# Reading an Antibody Interface on a Phage Connector Protein, Change by Change

An aspartate in a loop near the start of the target chain is the most distinctive feature of this site. It carries a negative charge, and the starting antibody met it with both a charged and a small polar side chain. The target was a gp6-like head-tail connector protein from a *Sphingobium* phage, part of the family that helps join a phage's head to its tail. Everything below, structures and binding effects alike, was calculated rather than measured in a laboratory.

Target sequence: MKTTLTRDNTFLAISVEQAKLWCRIDADEEDELIEGLIRTAQEAAENYTNRAIVPVEVEIELDEGCKRFTLPISPVSSVTKVELLDAEGVREPLSDPDSYWVLLRDTGAVLTLSGQIRGSRTLVVTCDAGYADPEAIPAPIKQAIAVHVGSFYAGREGQDTAEATFRTLLNPYRVGGL

The binder was an antibody Fv, with a heavy and a light chain. Residues are numbered sequentially along each chain, not by an antibody numbering scheme.

Starting design: VH: QVQLVQSGAEVKKPGESVKVSCKASGYNFTHYSIHWVRQAPGQGLEWMGWIRPANGDTQYNEKFKGRVTITADKSTSTAYMELSSLRSEDTAVYYCARFLSGLHYWGQGTTVTVSS VL: DIQMTQSPSSLSASVGDRVTITCKASQNVGDDLAWYQQKPGKAPKLLISSAKTLQSGVPSRFSGSGSGTDFTLTISSLQPEDFATYFCQQTFFSTLTFGQGTKVEIK

Folding the sequences together gives this model.
Amino acid sequence: MKTTLTRDNTFLAISVEQAKLWCRIDADEEDELIEGLIRTAQEAAENYTNRAIVPVEVEIELDEGCKRFTLPISPVSSVTKVELLDAEGVREPLSDPDSYWVLLRDTGAVLTLSGQIRGSRTLVVTCDAGYADPEAIPAPIKQAIAVHVGSFYAGREGQDTAEATFRTLLNPYRVGGL
Amino acid sequence: QVQLVQSGAEVKKPGESVKVSCKASGYNFTHYSIHWVRQAPGQGLEWMGWIRPANGDTQYNEKFKGRVTITADKSTSTAYMELSSLRSEDTAVYYCARFLSGLHYWGQGTTVTVSS
Amino acid sequence: DIQMTQSPSSLSASVGDRVTITCKASQNVGDDLAWYQQKPGKAPKLLISSAKTLQSGVPSRFSGSGSGTDFTLTISSLQPEDFATYFCQQTFFSTLTFGQGTKVEIK
Repeated sequence: MKTTLTRDNTFLAISVEQAKLWCRIDADEEDELIEGLIRTAQEAAENYTNRAIVPVEVEIELDEGCKRFTLPISPVSSVTKVELLDAEGVREPLSDPDSYWVLLRDTGAVLTLSGQIRGSRTLVVTCDAGYADPEAIPAPIKQAIAVHVGSFYAGREGQDTAEATFRTLLNPYRVGGL
Repeated sequence: QVQLVQSGAEVKKPGESVKVSCKASGYNFTHYSIHWVRQAPGQGLEWMGWIRPANGDTQYNEKFKGRVTITADKSTSTAYMELSSLRSEDTAVYYCARFLSGLHYWGQGTTVTVSS
Repeated sequence: DIQMTQSPSSLSASVGDRVTITCKASQNVGDDLAWYQQKPGKAPKLLISSAKTLQSGVPSRFSGSGSGTDFTLTISSLQPEDFATYFCQQTFFSTLTFGQGTKVEIK
């Protein structure tokens, strides 16, 4: 199973002003630095949780042995394209809307093929994932991002405590990892 | 197919405003940012700003702050860029583009000519 | 404010030549660097995202390298259709800055 992600890097899960308030940062001339720390913290949170936080377009290769697939990313806002990939690398779209359907749930997305199972081909699903609106992000995730920003802004002192807090806040949101 | 279709060419006088539209189709309009980029004749690319349609967040190039306003209409999947107090040096081609690890899909461009 | 500086501003090269264009960022942008090709009268075309990821439909003679502040676009064997202007853009910060461009002329 292979996953490819293309991110909308303009996204900030928390604003620079929110990060400054959380981290007790008074400097106004460092806003670009803080923005960079927020983006790094977002990536760290995504890597730890196996979740999409930043809006992303995700391409997922699925084994064709089943008719029903739970997509390995959440949250999913839509499935935009479903294709069959052959051994030669040629892609054939399932453009007929009756060829599959998608159920979007808070816990994940499920794709179901409506009929014909084609052996020897890989199913490739493209979807929109992550949070389009920062206000929809769970508060503990935003707090973990702020903790991470504060740790790296202050340098390496206290990083062990910040890392433990970061993981504690994110643990309820981890997906796919036990 | 992702497609961005822009409004037609504009001829303006100095001091006027222009509003360029960018209609998106083939993707979830609210999920990704729309960027505006301009190019004066014979010049390079100049990033003007972006909007996040889901919540209306914007960011602008400081050069254009106070003169540029970027908006989005979720019901029509259309982004707009308005540039006010036009000068002759604002003569350029204006592009909208969808950002995804880079500006992947571009509109056809809108030529704005500012002449006295 | 983050600055993106390309070198050279222009160059002339022959078909088959290896062409190298550099882009320097004033701050660390990780791998978040895009390269564009623009032909006269047309919208720019994204060639490479994330410093090294070649976009679908882009010939394999194009490659990107670098990380942090120093980035390179390479055309391994220049073709007549590669006559164009090339731009880098940092995509790490929310104020996305372009380089000034490099015009490639084929002789």

In the starting model, heavy Arg52 formed a salt bridge with target Asp8, and heavy Ser33 hydrogen-bonded to the same residue. Heavy Tyr32 lay against target Pro55, Val56, Glu57 and Asp128. The light chain covered a helix carrying target Glu32, Glu35 and Arg39. Each candidate below altered the running best, which at first was this starting design. Each heading names the change, so a reader can pause there and guess.

## 1. Light Ser94 to Thr

With light Ser94 changed to Thr, the binder was predicted to bind the target more readily than the starting design. Ser94, in CDR-L3, had hydrogen-bonded to target Glu35 through both its backbone and its side chain. Thr94 kept both bonds and also rested against target Thr10, Leu12 and Glu35. The likely benefit was threonine's extra methyl group, which added nonpolar surface without giving up the hydroxyl. This candidate became the running best.

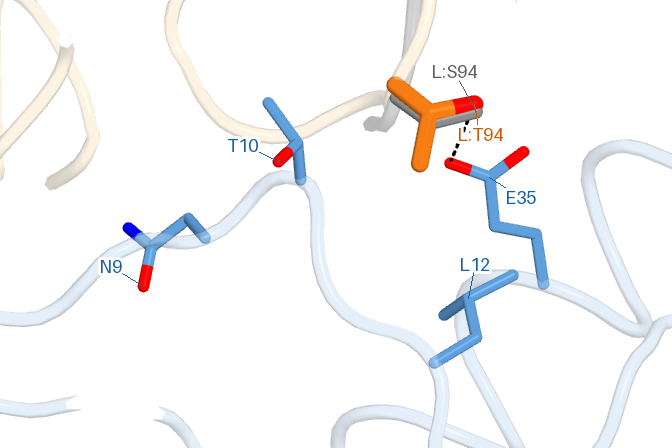
Close-up of light Ser94 to Thr, old side chain gray and new one orange, with target Asn9, Thr10, Leu12 and Glu35 in blue. Dashes in these pictures mark polar contacts in a single prediction; the text counts only contacts that most of the models share.

## 2. Light Thr91 to Glu

Changing light Thr91 to Glu was predicted to weaken binding greatly. Thr91, in CDR-L3, had made only slight contact with target Asn9 and Arg39. Glu91 kept a faint touch on Asn9 and gained no modelled salt bridge with Arg39. Elsewhere, heavy Ser33 lost its hydrogen bonds to target Asp8, and the side chain of heavy Ser101 lost its bond to the backbone of target Arg7. A plausible reason is that a new negative charge suited this acid-rich site poorly. The running best stayed as it was.

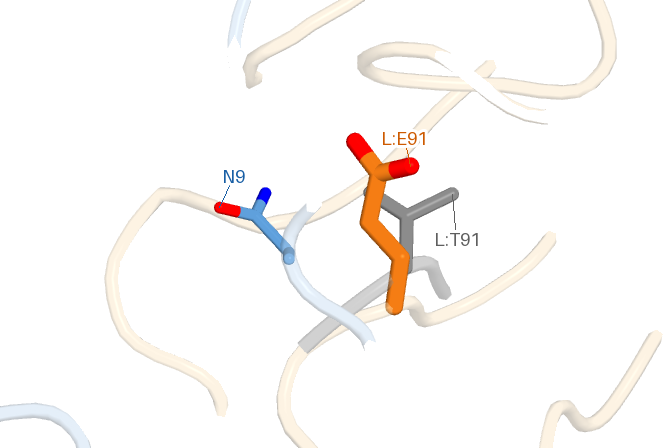
Close-up of light Thr91 to Glu, with target Asn9.

## 3. Heavy Ser33 to Asn

For heavy Ser33 to Asn, the call was that binding would be far down. Ser33, in CDR-H1, had hydrogen-bonded to target Asp8 and Thr10, whereas Asn33 only grazed them. The neighbors shifted too: heavy Arg52 lost its salt bridge with Asp8, and heavy Trp50 lost its packing against Thr10. New contacts from Arg52 to target Pro134 and from light Leu96 to Thr10 did not offset this in the prediction. Asparagine is also polar, so its larger size may have been the problem. The change was not kept.

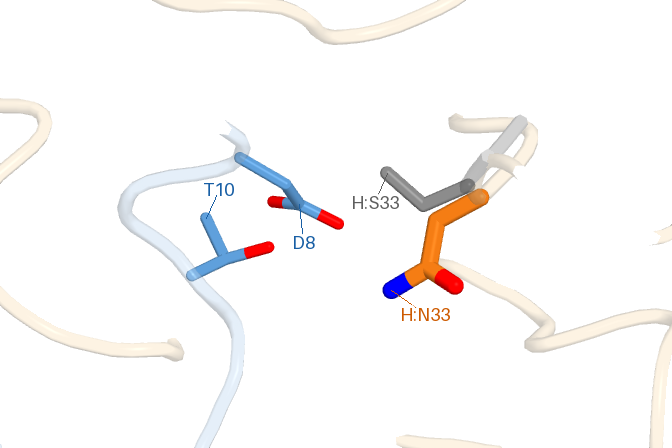
Close-up of heavy Ser33 to Asn, with target Asp8 and Thr10.

## 4. Heavy Tyr32 to Lys

In the Tyr32 to Lys variant of the heavy chain, the interface was predicted to bind the target far worse. Tyr32, in CDR-H1, had packed on target Pro55, Val56, Glu57 and Asp128, with side-chain hydrogen bonds to Asp128 and to the backbone of Val56 and Glu57. Lys32 instead formed salt bridges with Glu57 and Asp128, while neighboring Ser33 lost its hydrogen bonds to target Asp8 and Thr10. The inference is that added charge could not replace the broad contact of an aromatic ring. The running best was unchanged.

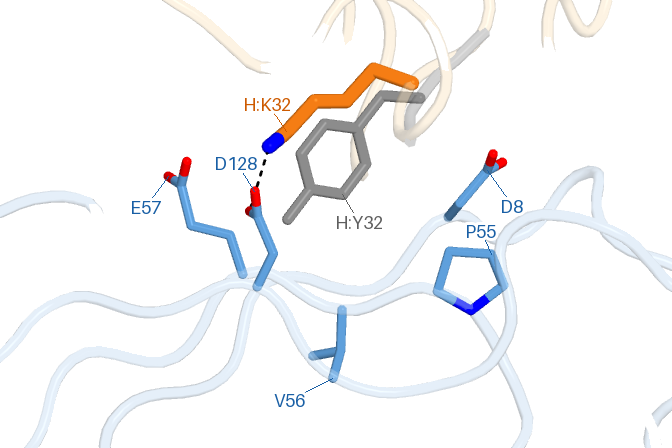
Close-up of heavy Tyr32 to Lys, with target Asp8, Pro55, Val56, Glu57 and Asp128.

## 5. Heavy Tyr32 to Asp

With heavy Tyr32 changed to Asp, the binder was predicted to bind the target much less readily. The model gave no dependable placement for this variant, so its new contacts cannot be read. What was at stake was the same tyrosine packing and hydrogen bonding. Aspartate is small and negatively charged, and it would have replaced the ring beside target Glu57 and Asp128, so repulsion between like charges probably contributed. The running best still carried Tyr32.

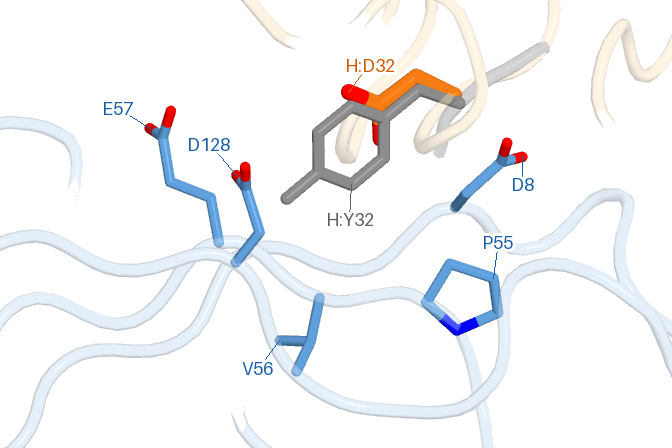
Close-up of heavy Tyr32 to Asp, laid onto the earlier design's pose, with target Asp8, Pro55, Val56, Glu57 and Asp128.

## 6. Light Gly30 to Arg

Changing light Gly30 to Arg was predicted to strengthen binding. Gly30, in CDR-L1, has no side chain and had made no steady contact with the target. Arg30 formed a salt bridge with target Glu43 and a hydrogen bond to target Thr40. The probable gain came from placing a positive charge opposite an acid that the binder had not been using. This candidate became the running best, now carrying both light Thr94 and light Arg30.

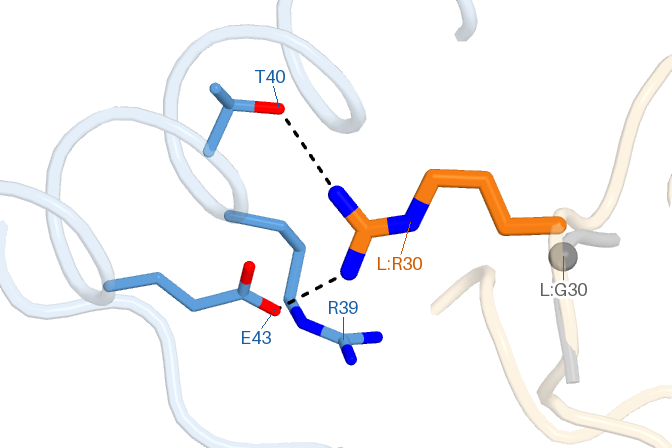
Close-up of light Gly30 to Arg, with target Arg39, Thr40 and Glu43.

## 7. Heavy His31 to Phe

For heavy His31 to Phe, the call was that binding would be about flat. His31, in CDR-H1, had packed on target Pro55, Asp128 and Ala132, and its side chain had hydrogen-bonded to the backbone of Ala129. Phe31 lost that bond but packed more widely, adding target Ser77 and Ala129. Light Arg30 also lost its hydrogen bond to Thr40. Greater nonpolar contact may have roughly balanced the lost polar ones. The running best kept His31.

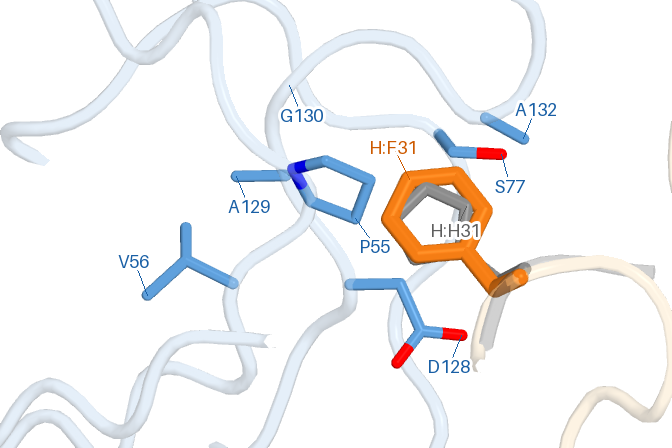
Close-up of heavy His31 to Phe, with target Pro55, Val56, Ser77, Asp128, Ala129, Gly130 and Ala132.

## 8. Light Arg30 to Leu

In the Arg30 to Leu variant of the light chain, the interface was predicted to bind the target far worse. Leu30 made no steady contact, so both the salt bridge with target Glu43 and the hydrogen bond to Thr40 were gone. Heavy Asn55 also lost its packing on target Asp133. Leucine has no charge to offer Glu43, which fits the drop. Arg30 stayed in the running best.

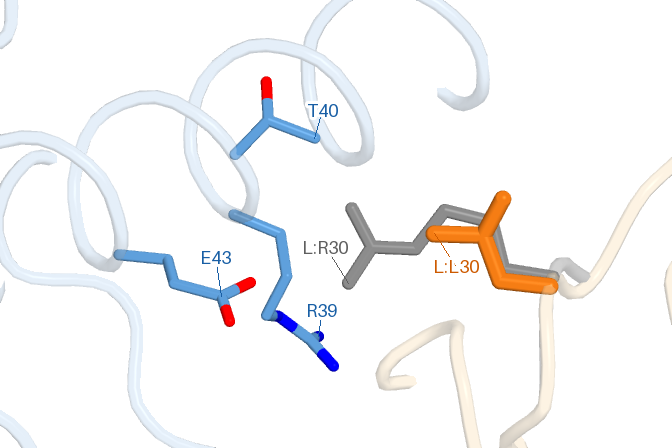
Close-up of light Arg30 to Leu, with target Arg39, Thr40 and Glu43.

## 9. Heavy Ser101 to Ala

With heavy Ser101 changed to Ala, the binder was predicted to bind the target about as before. Ser101, in CDR-H3, had bonded to the backbone of target Arg7 through both its own backbone and its side chain. Ala101 made only light contact with target Thr6 and Arg7. Light Asp32 gained a hydrogen bond to target Asn9, while heavy Asn55 lost its packing on Asp133. The serine's bonds apparently counted for little in the prediction. Ser101 was retained.

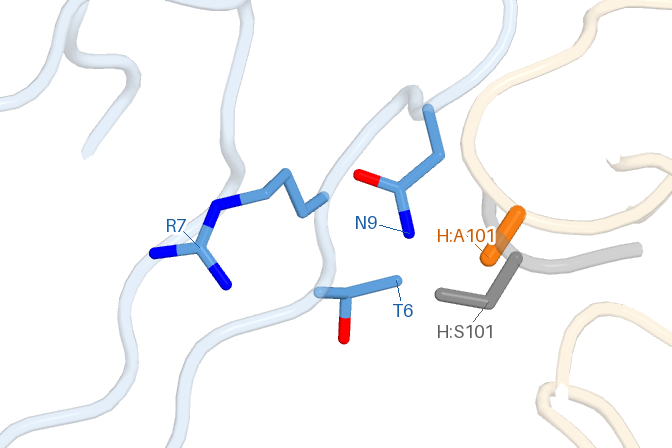
Close-up of heavy Ser101 to Ala, with target Thr6, Arg7 and Asn9.

## 10. Light Arg30 to Thr

Changing light Arg30 to Thr was predicted to weaken binding. Like leucine at this position, Thr30 found no steady contact, and the links to target Glu43 and Thr40 disappeared. Heavy Ser101 gained packing on target Thr6. Threonine is polar but uncharged and shorter than arginine, so it probably could not stand in for it. The contacts do not explain why the predicted loss was smaller than with leucine. The running best kept Arg30.

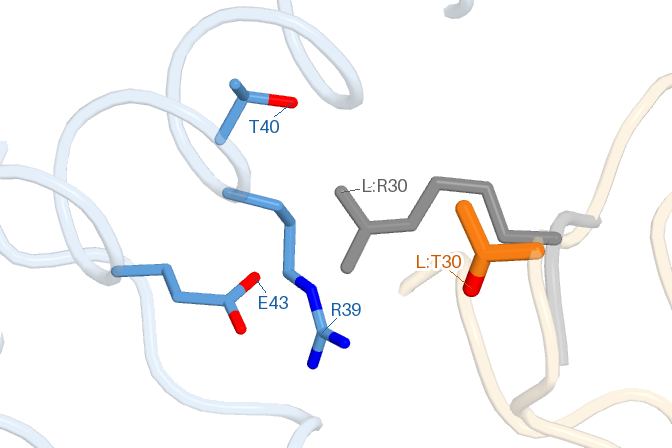
Close-up of light Arg30 to Thr, with target Arg39, Thr40 and Glu43.

## 11. Light Phe93 to Tyr

For light Phe93 to Tyr, the call was that binding would be about flat. Phe93, in CDR-L3, had packed on target Glu32 and Glu35, and Tyr93 did the same. The added hydroxyl made no new modelled bond. Farther away, heavy Arg98 lost its salt bridge with target Glu57, and heavy Leu100 lost its packing on Arg7. Keeping the aromatic ring probably preserved the local contact. Phe93 stayed.

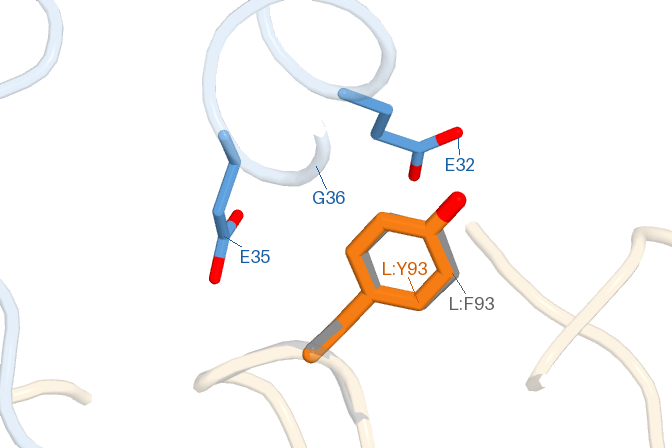
Close-up of light Phe93 to Tyr, with target Glu32, Glu35 and Gly36.

## 12. Heavy His31 to Met

In the His31 to Met variant of the heavy chain, the interface was predicted to bind the target no differently, give or take. Met31 still packed on target Pro55 and Asp128 and now touched Ala129, but it lost the contact with Ala132 and the hydrogen bond to the backbone of Ala129. As with phenylalanine, nonpolar packing seems to have made up for the missing bond. His31 remained.

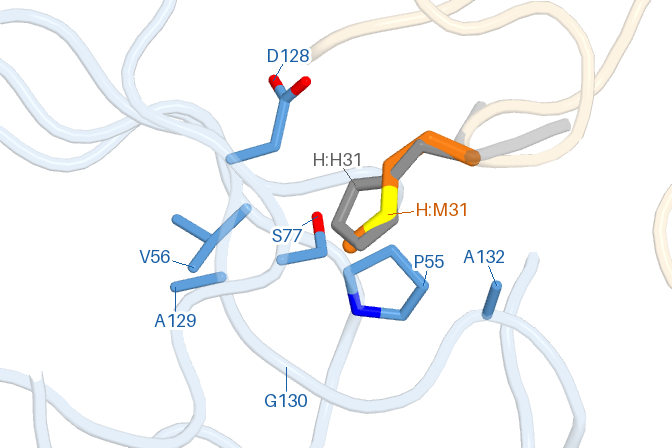
Close-up of heavy His31 to Met, with target Pro55, Val56, Ser77, Asp128, Ala129, Gly130 and Ala132.

## 13. Heavy Arg98 to Lys

With heavy Arg98 changed to Lys, the binder was predicted to bind the target about as before. Arg98, in CDR-H3, had formed a salt bridge with target Glu57, but Lys98 made no steady contact despite having the same charge. Packing also fell away between heavy Tyr32 and Glu57, heavy Leu100 and Arg7, and light Thr94 and Thr10. These losses do not explain a level result, though they hint that the Arg98 bridge weighed little. Arg98 was kept.

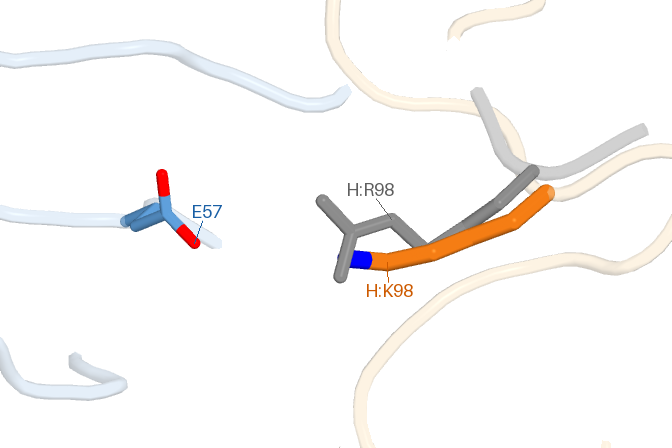
Close-up of heavy Arg98 to Lys, with target Glu57.

## 14. Heavy Tyr32 to Arg

Changing heavy Tyr32 to Arg was predicted to weaken binding greatly. Arg32 formed a salt bridge with target Asp128 but lost the tyrosine's packing and its hydrogen bonds to the backbone of Val56 and Glu57. Heavy Ser33 again lost its bonds to target Asp8. Heavy His31 exchanged its bond to Ala129 for one to Ser77, and light Asp32 gained one to Asn9. As with lysine, a positive charge apparently could not replace the ring. Tyr32 stayed.

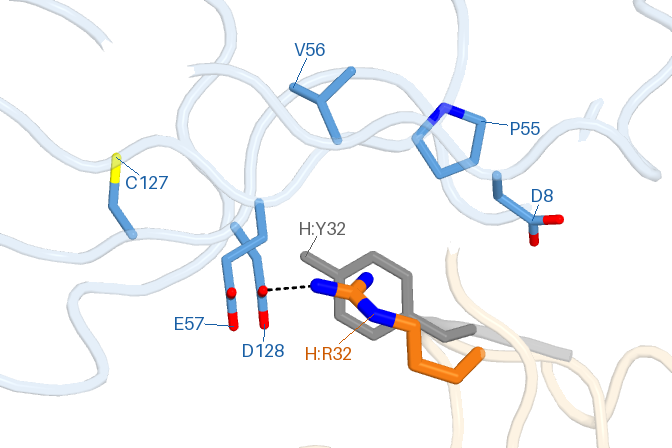
Close-up of heavy Tyr32 to Arg, with target Asp8, Pro55, Val56, Glu57, Cys127 and Asp128.

## 15. Light Leu96 to Gln

For light Leu96 to Gln, the call was that binding would be about flat. Leu96, in CDR-L3, had only brushed target Thr10, and Gln96 did likewise. Heavy Arg98 lost its salt bridge with target Glu57. With so little contact to begin with, swapping a nonpolar side chain for a polar one probably had little to act on. Leu96 was kept.

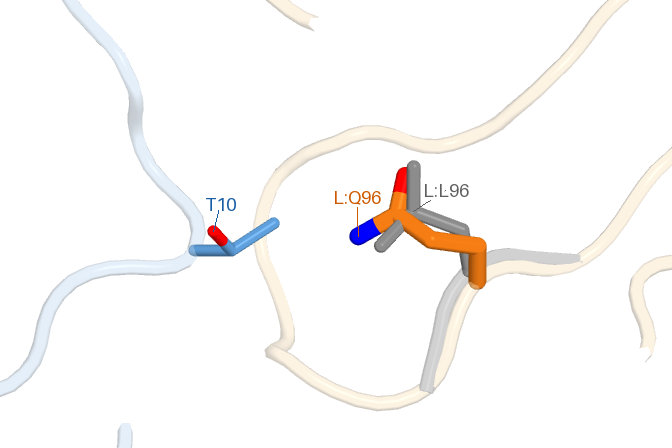
Close-up of light Leu96 to Gln, with target Thr10.

## The final design

The overall best was the candidate carrying light Ser94 to Thr and light Gly30 to Arg. It was predicted to bind far better than the starting design.

Final design: VH: QVQLVQSGAEVKKPGESVKVSCKASGYNFTHYSIHWVRQAPGQGLEWMGWIRPANGDTQYNEKFKGRVTITADKSTSTAYMELSSLRSEDTAVYYCARFLSGLHYWGQGTTVTVSS VL: DIQMTQSPSSLSASVGDRVTITCKASQNVRDDLAWYQQKPGKAPKLLISSAKTLQSGVPSRFSGSGSGTDFTLTISSLQPEDFATYFCQQTFFTTLTFGQGTKVEIK

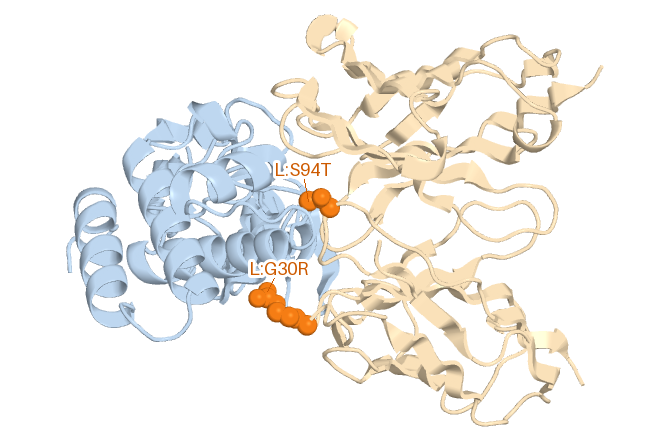
The whole final complex, target pale blue and binder pale orange, with the side chains that differ from the start as orange spheres.

## What this target wants from a binder

The predictions favored keeping tyrosine at heavy 32, where an aromatic ring that can also hydrogen-bond met target Pro55, Val56, Glu57 and Asp128. Lysine, arginine and aspartate all fell far short there, so opposite charge alone was not enough. At heavy 33 they favored small, polar serine beside target Asp8 and Thr10, although asparagine was the only alternative tried.

On the light chain, position 30 favored a long, positively charged side chain reaching target Glu43 and Thr40; glycine, leucine and threonine all ranked lower. Position 94 favored threonine, which combined hydrogen bonding to target Glu35 with a little nonpolar surface. Glutamate at light 91 is best avoided, since another acid sat poorly in this site.

Other positions appeared tolerant of the changes tried: heavy 31, 98 and 101, and light 93 and 96. Contact alone was therefore a poor guide to importance, as the salt bridge from heavy Arg98 showed. Heavy Arg52 and Phe99 and light Phe92 also made substantial modelled contacts, but they were never varied, so their importance remains open.